# Reading the interface of a Tim10 minibinder

The target is Tim10, a subunit of the mitochondrial inner membrane import translocase. Its binding site is largely helical, with methionines, leucines and isoleucines interspersed among charged residues.

Target sequence: MALPQISTADQAKLQLMQEMEIEMMSDLYNRMTNACHKKCIPPRYSESELGKGEMVCIDRCVAKYLDIHEKIGKKLTAMSMQDEELMKKMSS

Starting design, a three-helix minibinder of 72 residues: GRLRRIFGPFAELLVELAEFVEENDDEEEIREVRRRVRRMIRAAVEEQEEEVDDDDEDLLEFFLDFVDRPLN

Predicted structure:
Amino acid sequence: MALPQISTADQAKLQLMQEMEIEMMSDLYNRMTNACHKKCIPPRYSESELGKGEMVCIDRCVAKYLDIHEKIGKKLTAMSMQDEELMKKMSS
Amino acid sequence: GRLRRIFGPFAELLVELAEFVEENDDEEEIREVRRRVRRMIRAAVEEQEEEVDDDDEDLLEFFLDFVDRPLN
């Protein structure tokens, strides 16, 4: 008797979840850099050259966004662990 | 890495939501669960809003946008 590999369907599901995570992380990162670009580069900016000030502003903006989002992510993990009713509802 | 630590919790929550929506036929229950997930994300975002400049609020709305986004 061959044991069916339920893991085949589970592997496809896990692979889909991993692909979704990668896409979401890439999208979030791109939106973050786009927002920082808009914040640090004026709308009427001449395109002759980017100065060091603009580049430093972008770097600091990205670092701040990542730090803040890391804190939000930690809070979401804690809230998910505390809201068992919602998590159970979604997993059943 | 650091990016996984930052974005992993969001992605995991949204994947669970997407699976629930795919497996559930009750549109009203789907809206309720989606609302509760959105509320959870909004509460976490609001805890950090005091440290975010007004100009940065658009990026924080990004996570709320994911809750309303298409189900895979």

All the structures and outcomes here are computed predictions, untested by experiment. Each mutant makes one or more swaps in the best binder so far, the incumbent, and is compared with it.

## 1. A11L+E29D

What does A11L+E29D do to the starting design? It leaves predicted binding about the same. In helix 1, A11 only grazes target E21 and M24, while leucine rests against both and reaches M17 and M20. In helix 2, D29 forms a salt bridge with target K89. Binder L14 loses target M24, however, so gains and losses may cancel. The starting design stays.

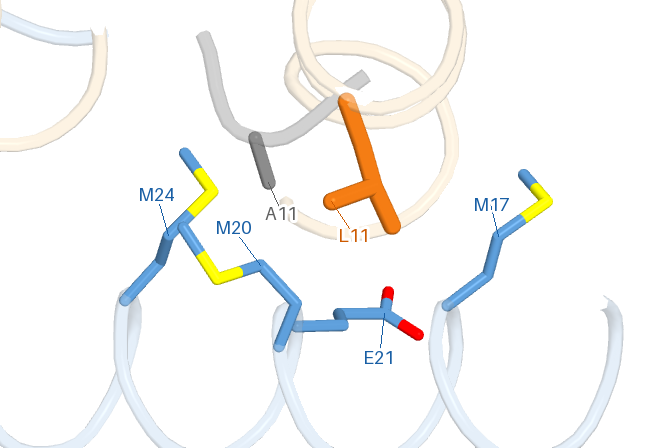
A11L beside target M17, M20, E21 and M24, with the old side chain gray, the new one orange and target residues blue. Here and below, any dashes link polar atoms that lie close in one sampled model; the description keeps to bonds found in a majority of the models.

## 2. L59W

How does L59W, a larger side chain in helix 3, fare? It comes out level in the prediction and is not kept. Tryptophan retains leucine's contacts with target Y65 and H69 and adds I68. This patch seems to accept extra bulk without rewarding it.

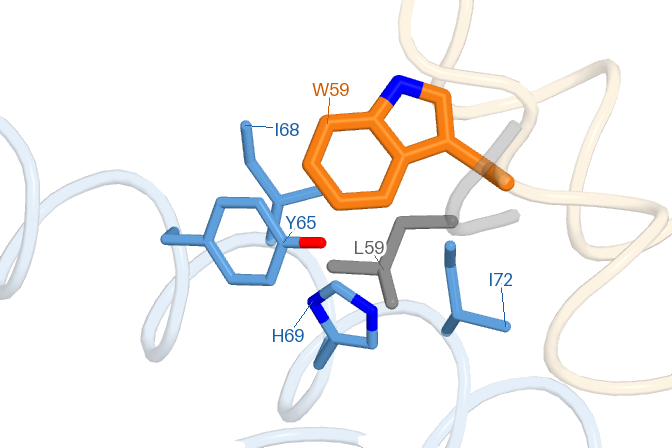
L59W near target Y65, I68, H69 and I72, with the old binder laid onto the new pose.

## 3. A44W

What about tryptophan in helix 2, with A44W? This mutant is expected to be a far weaker binder and is dropped. Alanine sits against target K75 and L76, whereas the mutant cannot be placed reliably on the target. The helices probably approach too closely here for a large, rigid ring.

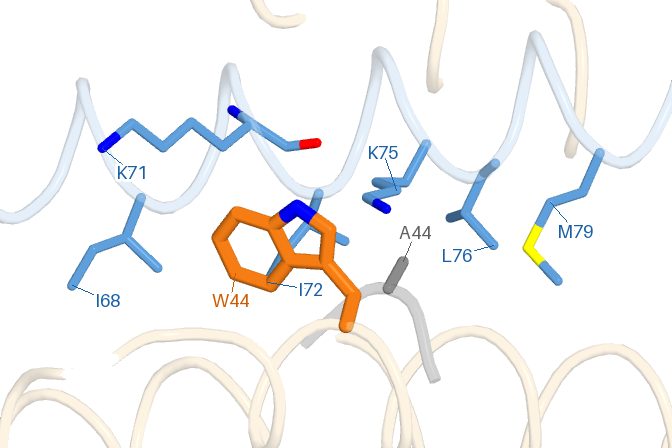
A44W with target I68, K71, I72, K75, L76 and M79.

## 4. M40W+A44L+E47K

What follows when M40W+A44L+E47K reshapes helix 2? The mutant comes out behind in the prediction, so the incumbent stays. W40 gives up target L76 for L86 and a hydrogen bond to D83, and L44 adds target M79. Reversing the charge at binder position 47 removes the salt bridge to target K75. Crowding or the lost charge pair could each be responsible.

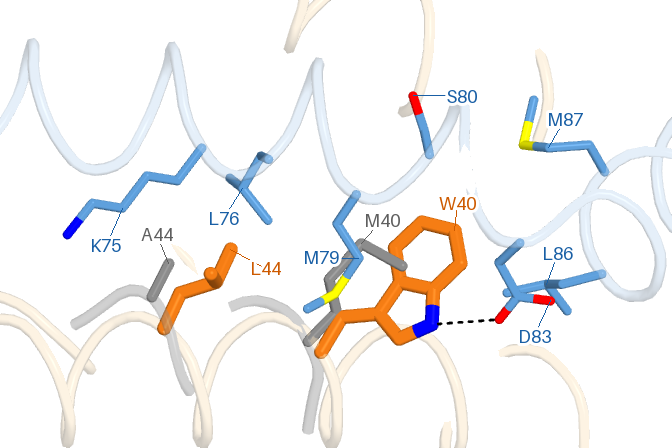
M40W+A44L among target K75, L76, M79, S80, D83 and L86.

## 5. M40F+N72R

Where does M40F+N72R land? It is expected to be a weaker binder and is set aside. F40 keeps methionine's contacts with target L76, M79 and S80 and adds M87, while neighbouring binder I41 loses target L76. Binder position 72 has no lasting contact before or after. A ring may fit less comfortably than flexible methionine, though the swaps are not separated.

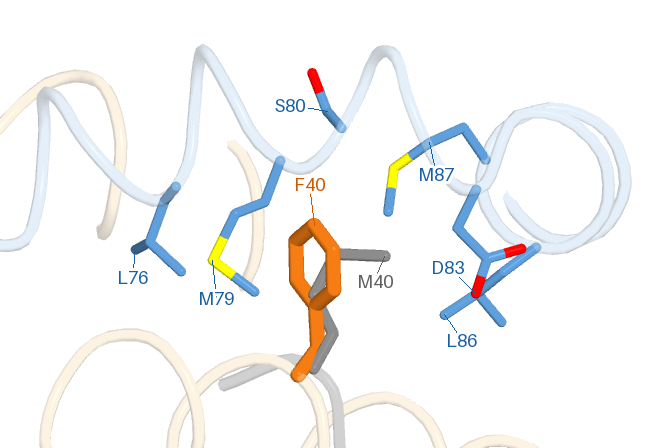
M40F with target L76, M79, S80 and M87.

## 6. L14D+E47R

How does the design respond to L14D+E47R? It falls far behind in the prediction and is discarded. In the incumbent, L14 touches target M24 and E47 pairs with target K75; the mutant has no dependable bound arrangement. Either swap is a plausible cause, since aspartate is costly to bury against methionine and arginine repels lysine.

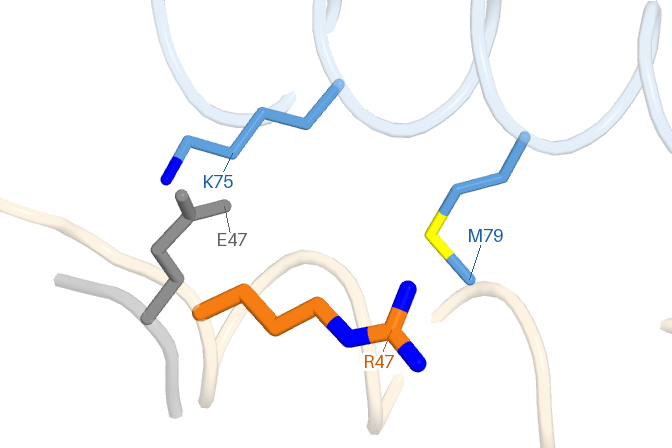
E47R near target K75 and M79.

## 7. E51Y

Does E51Y, in the loop after helix 2, change anything? Expected binding hardly moves, and the incumbent remains. Glutamate's salt bridge to target K71 disappears, and tyrosine merely brushes target K64 and I68. That bridge appears dispensable, as charge pairs exposed to water often are.

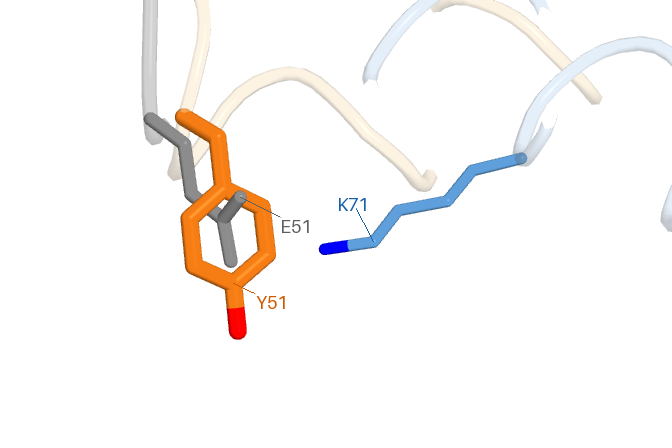
E51Y beside target K71.

## 8. L13A+R69K

What comes of L13A+R69K? The result is expected to be a weaker binder and is not kept. In helix 1, L13 lies against target M87; with alanine, the binder shifts and this position meets target L76. Binder L17 and V33 both lose target M90. Neither side chain at binder position 69 holds a contact, which points tentatively to the missing leucine as the cause.

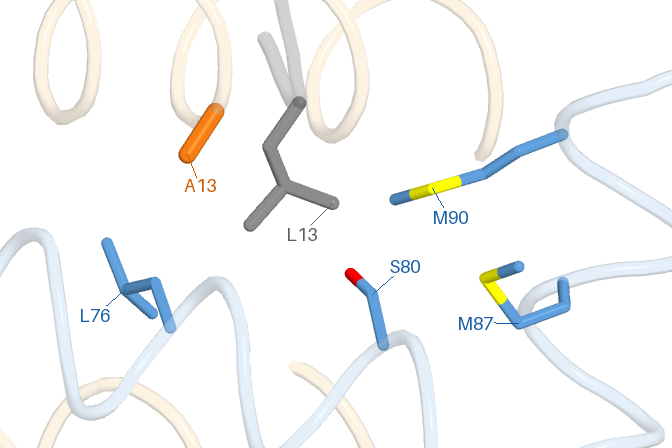
L13A with target L76, S80, M87 and M90.

## 9. E29R

What happens when E29R reverses a charge in helix 2? The mutant comes out ahead in the prediction and becomes the incumbent. Glutamate scarcely reaches target K89. Arginine hydrogen bonds to the backbone of target K89 and S92 and makes a further hydrogen bond to S92, while binder E32 gains a salt bridge to target K89. A long side chain rich in hydrogen bond donors likely helps secure the target's C-terminal end.

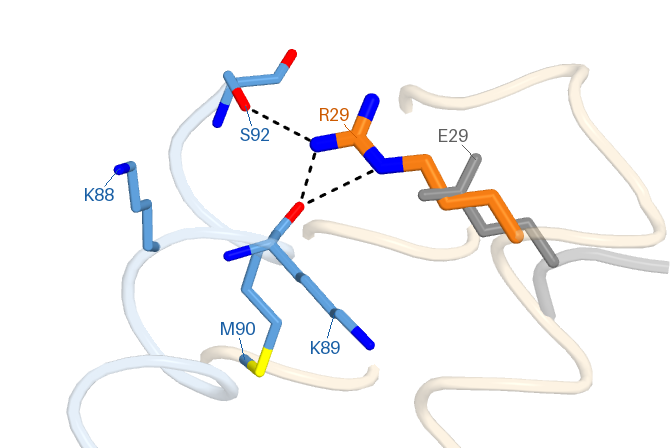
E29R beside target K88, K89, M90 and S92.

## 10. F7V

With R29 in place, how does F7V compare? The prediction is about even, and F7 is retained. This helix 1 ring lies against target M24, M25 and L28. Valine keeps both methionines and exchanges target L28 for E21, suggesting that a smaller hydrophobic residue can serve here.

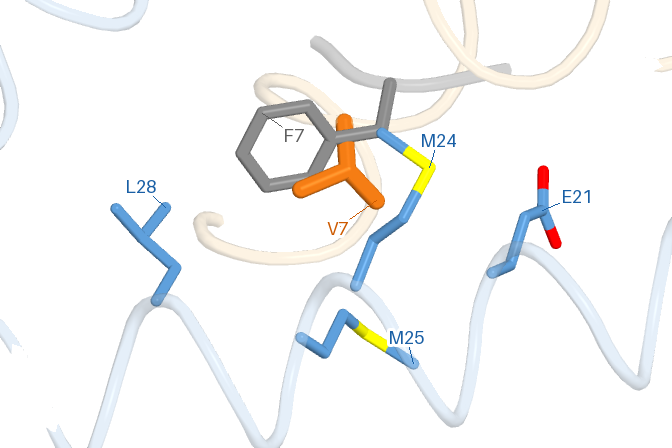
F7V with target E21, M24, M25 and L28.

## 11. F7W+Q48V

And how does F7W+Q48V do? It is expected to be a much weaker binder and is dropped. Despite its size, W7 keeps only target M24, losing M25 and L28. In helix 2, V48 preserves glutamine's contacts with target K71 and I72 and adds K75. Tryptophan may fit poorly where phenylalanine and valine both work, but Q48V could share the blame.

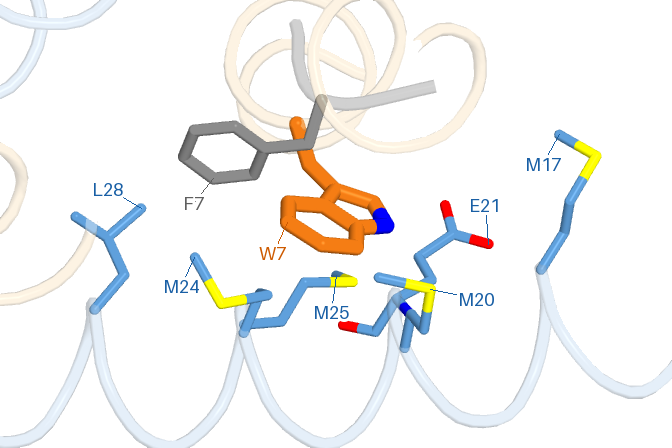
F7W among target M17, M20, E21, M24, M25 and L28.

## 12. V45A+F66M

What is the effect of V45A+F66M? The pair comes out far behind in the prediction, leaving the incumbent in place. Beforehand, V45 in helix 2 touches target I72, and F66 in helix 3 spans target M20, E23, M24 and D27. Trimming both may remove too much hydrophobic surface, but the mutant's placement is too uncertain for contacts to show which swap matters.

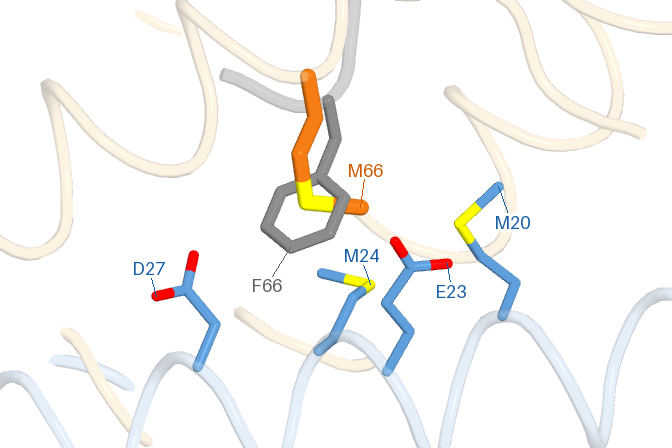
F66M near target M20, E23, M24 and D27, with the mutant laid onto the earlier design's pose.

## 13. R2L+A18I+M40I

How does R2L+A18I+M40I turn out? A far weaker binder is expected, and none of the swaps is kept. In helix 1, L2 cannot make arginine's salt bridge to target E70, while I18 newly reaches target M20. I40 holds target L76 and M79 but trades S80 for K75. The whole binder also moves, making the loss hard to assign to one swap.

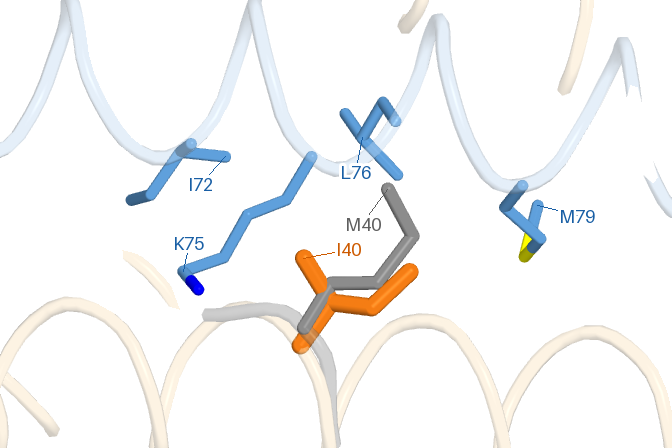
M40I near target I72, K75, L76 and M79, with the old binder laid onto the new pose.

## 14. I41L+F66M

What do the hydrophobic exchanges I41L+F66M bring? They put the mutant far behind in the prediction, and it is discarded. In helix 2, L41 touches target L76 just as isoleucine does. M66 keeps target M24 and finds L28, but lets go of M20, E23 and D27. That reduced coverage or leucine's different branching might disturb the fit.

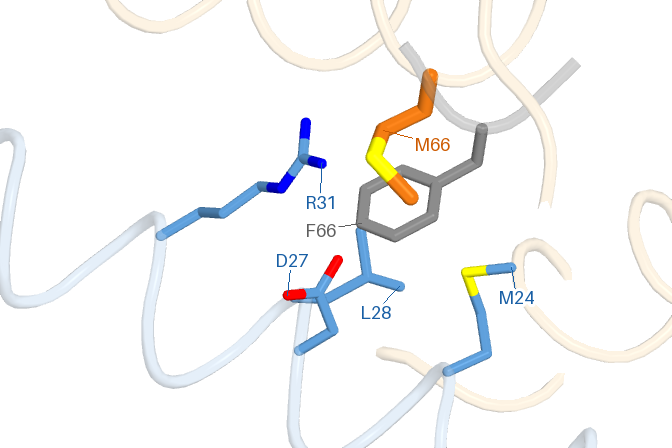
F66M near target M24, D27, L28 and R31, with the old binder laid onto the new pose.

## 15. I6L+D56T

Where does I6L+D56T leave the design? It is expected to be a stronger binder, and both swaps are carried forward. Their own contacts explain little: position 6 in helix 1 loses its hold on target E70, and T56 in helix 3 only skims target I68. The benefit may be indirect, since binder D55 gains a salt bridge to target K39 and binder A44 now meets target M79.

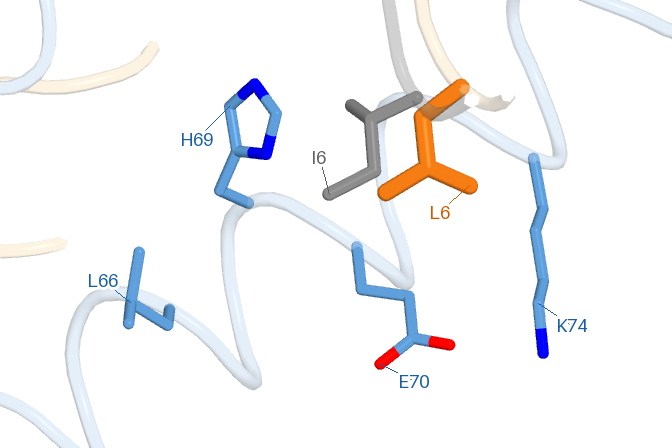
I6L with target L66, H69, E70 and K74.

## 16. F62I

What does F62I do in helix 3? It comes out far behind in the prediction, so F62 stays. The ring reaches target M24, D27, L28, R31 and H69. Isoleucine retains only target R31, and the binder settles in a different position. The broad aromatic ring probably anchors this region in a way that a shorter, branched side chain cannot.

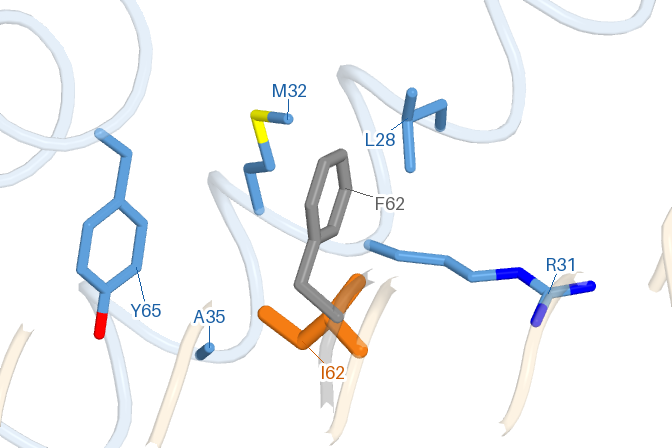
F62I near target L28, R31, M32, A35 and Y65, with the old binder laid onto the new pose.

## 17. L14F+E19D+F66M

How does L14F+E19D+F66M compare? It comes out ahead in the prediction and takes over as incumbent. In helix 1, L14 touches target M20 and M24, whereas F14 spans target M24 and L76. D19 turns a glancing contact with target K13 into a salt bridge. M66 keeps only target M24.

The new ring may compensate for the one removed, although no swap is isolated. F66M also appears in mutants 12 and 14, so a swap cannot be judged simply by how its combinations fare.

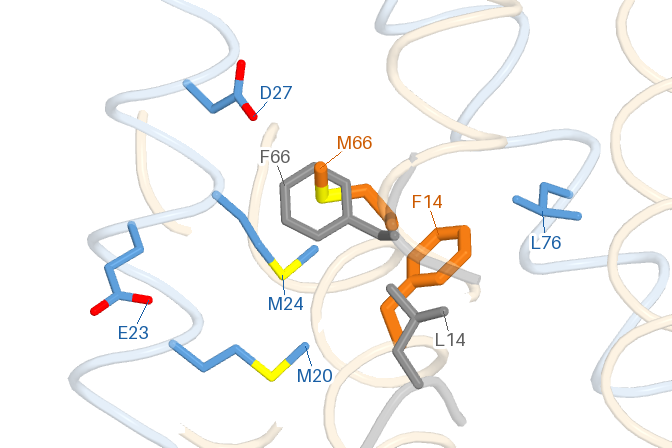
F66M+L14F with target M20, E23, M24, D27 and L76.

## 18. Q48V+L59V

What results from Q48V+L59V? The mutant is expected to be a weaker binder and is not adopted. Both positions keep their partners, with V48 adding target K75 and V59 adding target I72, so their contacts do not explain the decline. Valine suits helices less well than glutamine or leucine, which could matter here and in mutant 11.

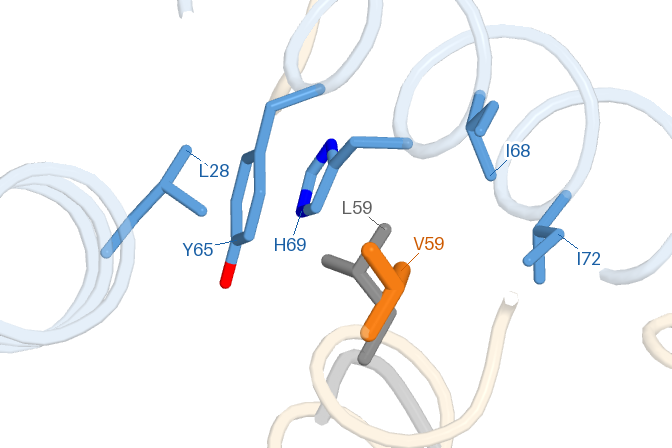
L59V with target L28, Y65, I68, H69 and I72.

## The resulting design

Mutant 17 is the best overall. It carries I6L+L14F+E19D+E29R+D56T+F66M, has a confidently modelled interface, and is expected to be a far stronger binder than the starting design.

Final sequence: GRLRRLFGPFAELFVELADFVEENDDEERIREVRRRVRRMIRAAVEEQEEEVDDDTEDLLEFFLDMVDRPLN

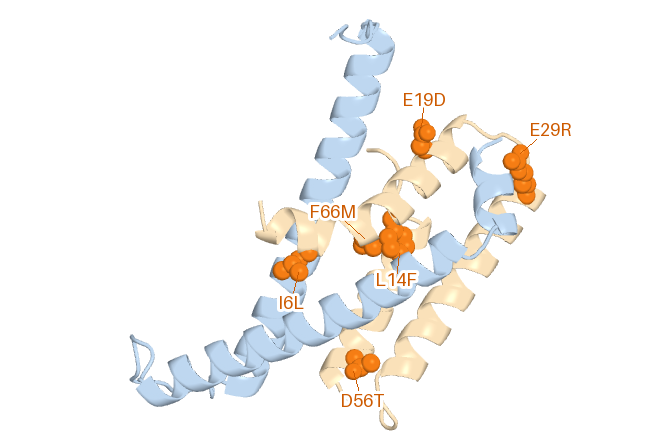
The whole final complex, with the target pale blue, the binder pale orange and side chains that differ from the start as orange spheres.

## What Tim10 wants from a binder

The predictions favor a hydrophobic center with well-placed aromatic rings. The clearest case is binder F62, against target D27, L28 and R31. Binder F7, F10, F14 and F63 together cover target M24, M25, L28, H69, I72 and L76, though position 7 also accepts valine. Facing the target stretch from I72 to S80, the favored binder keeps leucine at 13, flexible methionine at 40, small alanine at 44 and branched hydrophobic residues at 41 and 45. Of these, only position 44 is changed alone.

Around that center, the predictions favor complementary polar side chains, especially arginine at binder position 29, hydrogen bonding to target K89 and S92. Binder D19, E47 and D55 meet target K13, K75 and K39 respectively, and binder R36 pairs with target D83 and E85.

The predictions argue most directly against great bulk at binder position 44 and losing the ring at 62. Combined swaps also suggest avoiding an acid at 14, a positive charge at 47, replacements for methionine at 40 and valine at 48. Extra contacts alone, as with tryptophan at 59, need not improve predicted binding.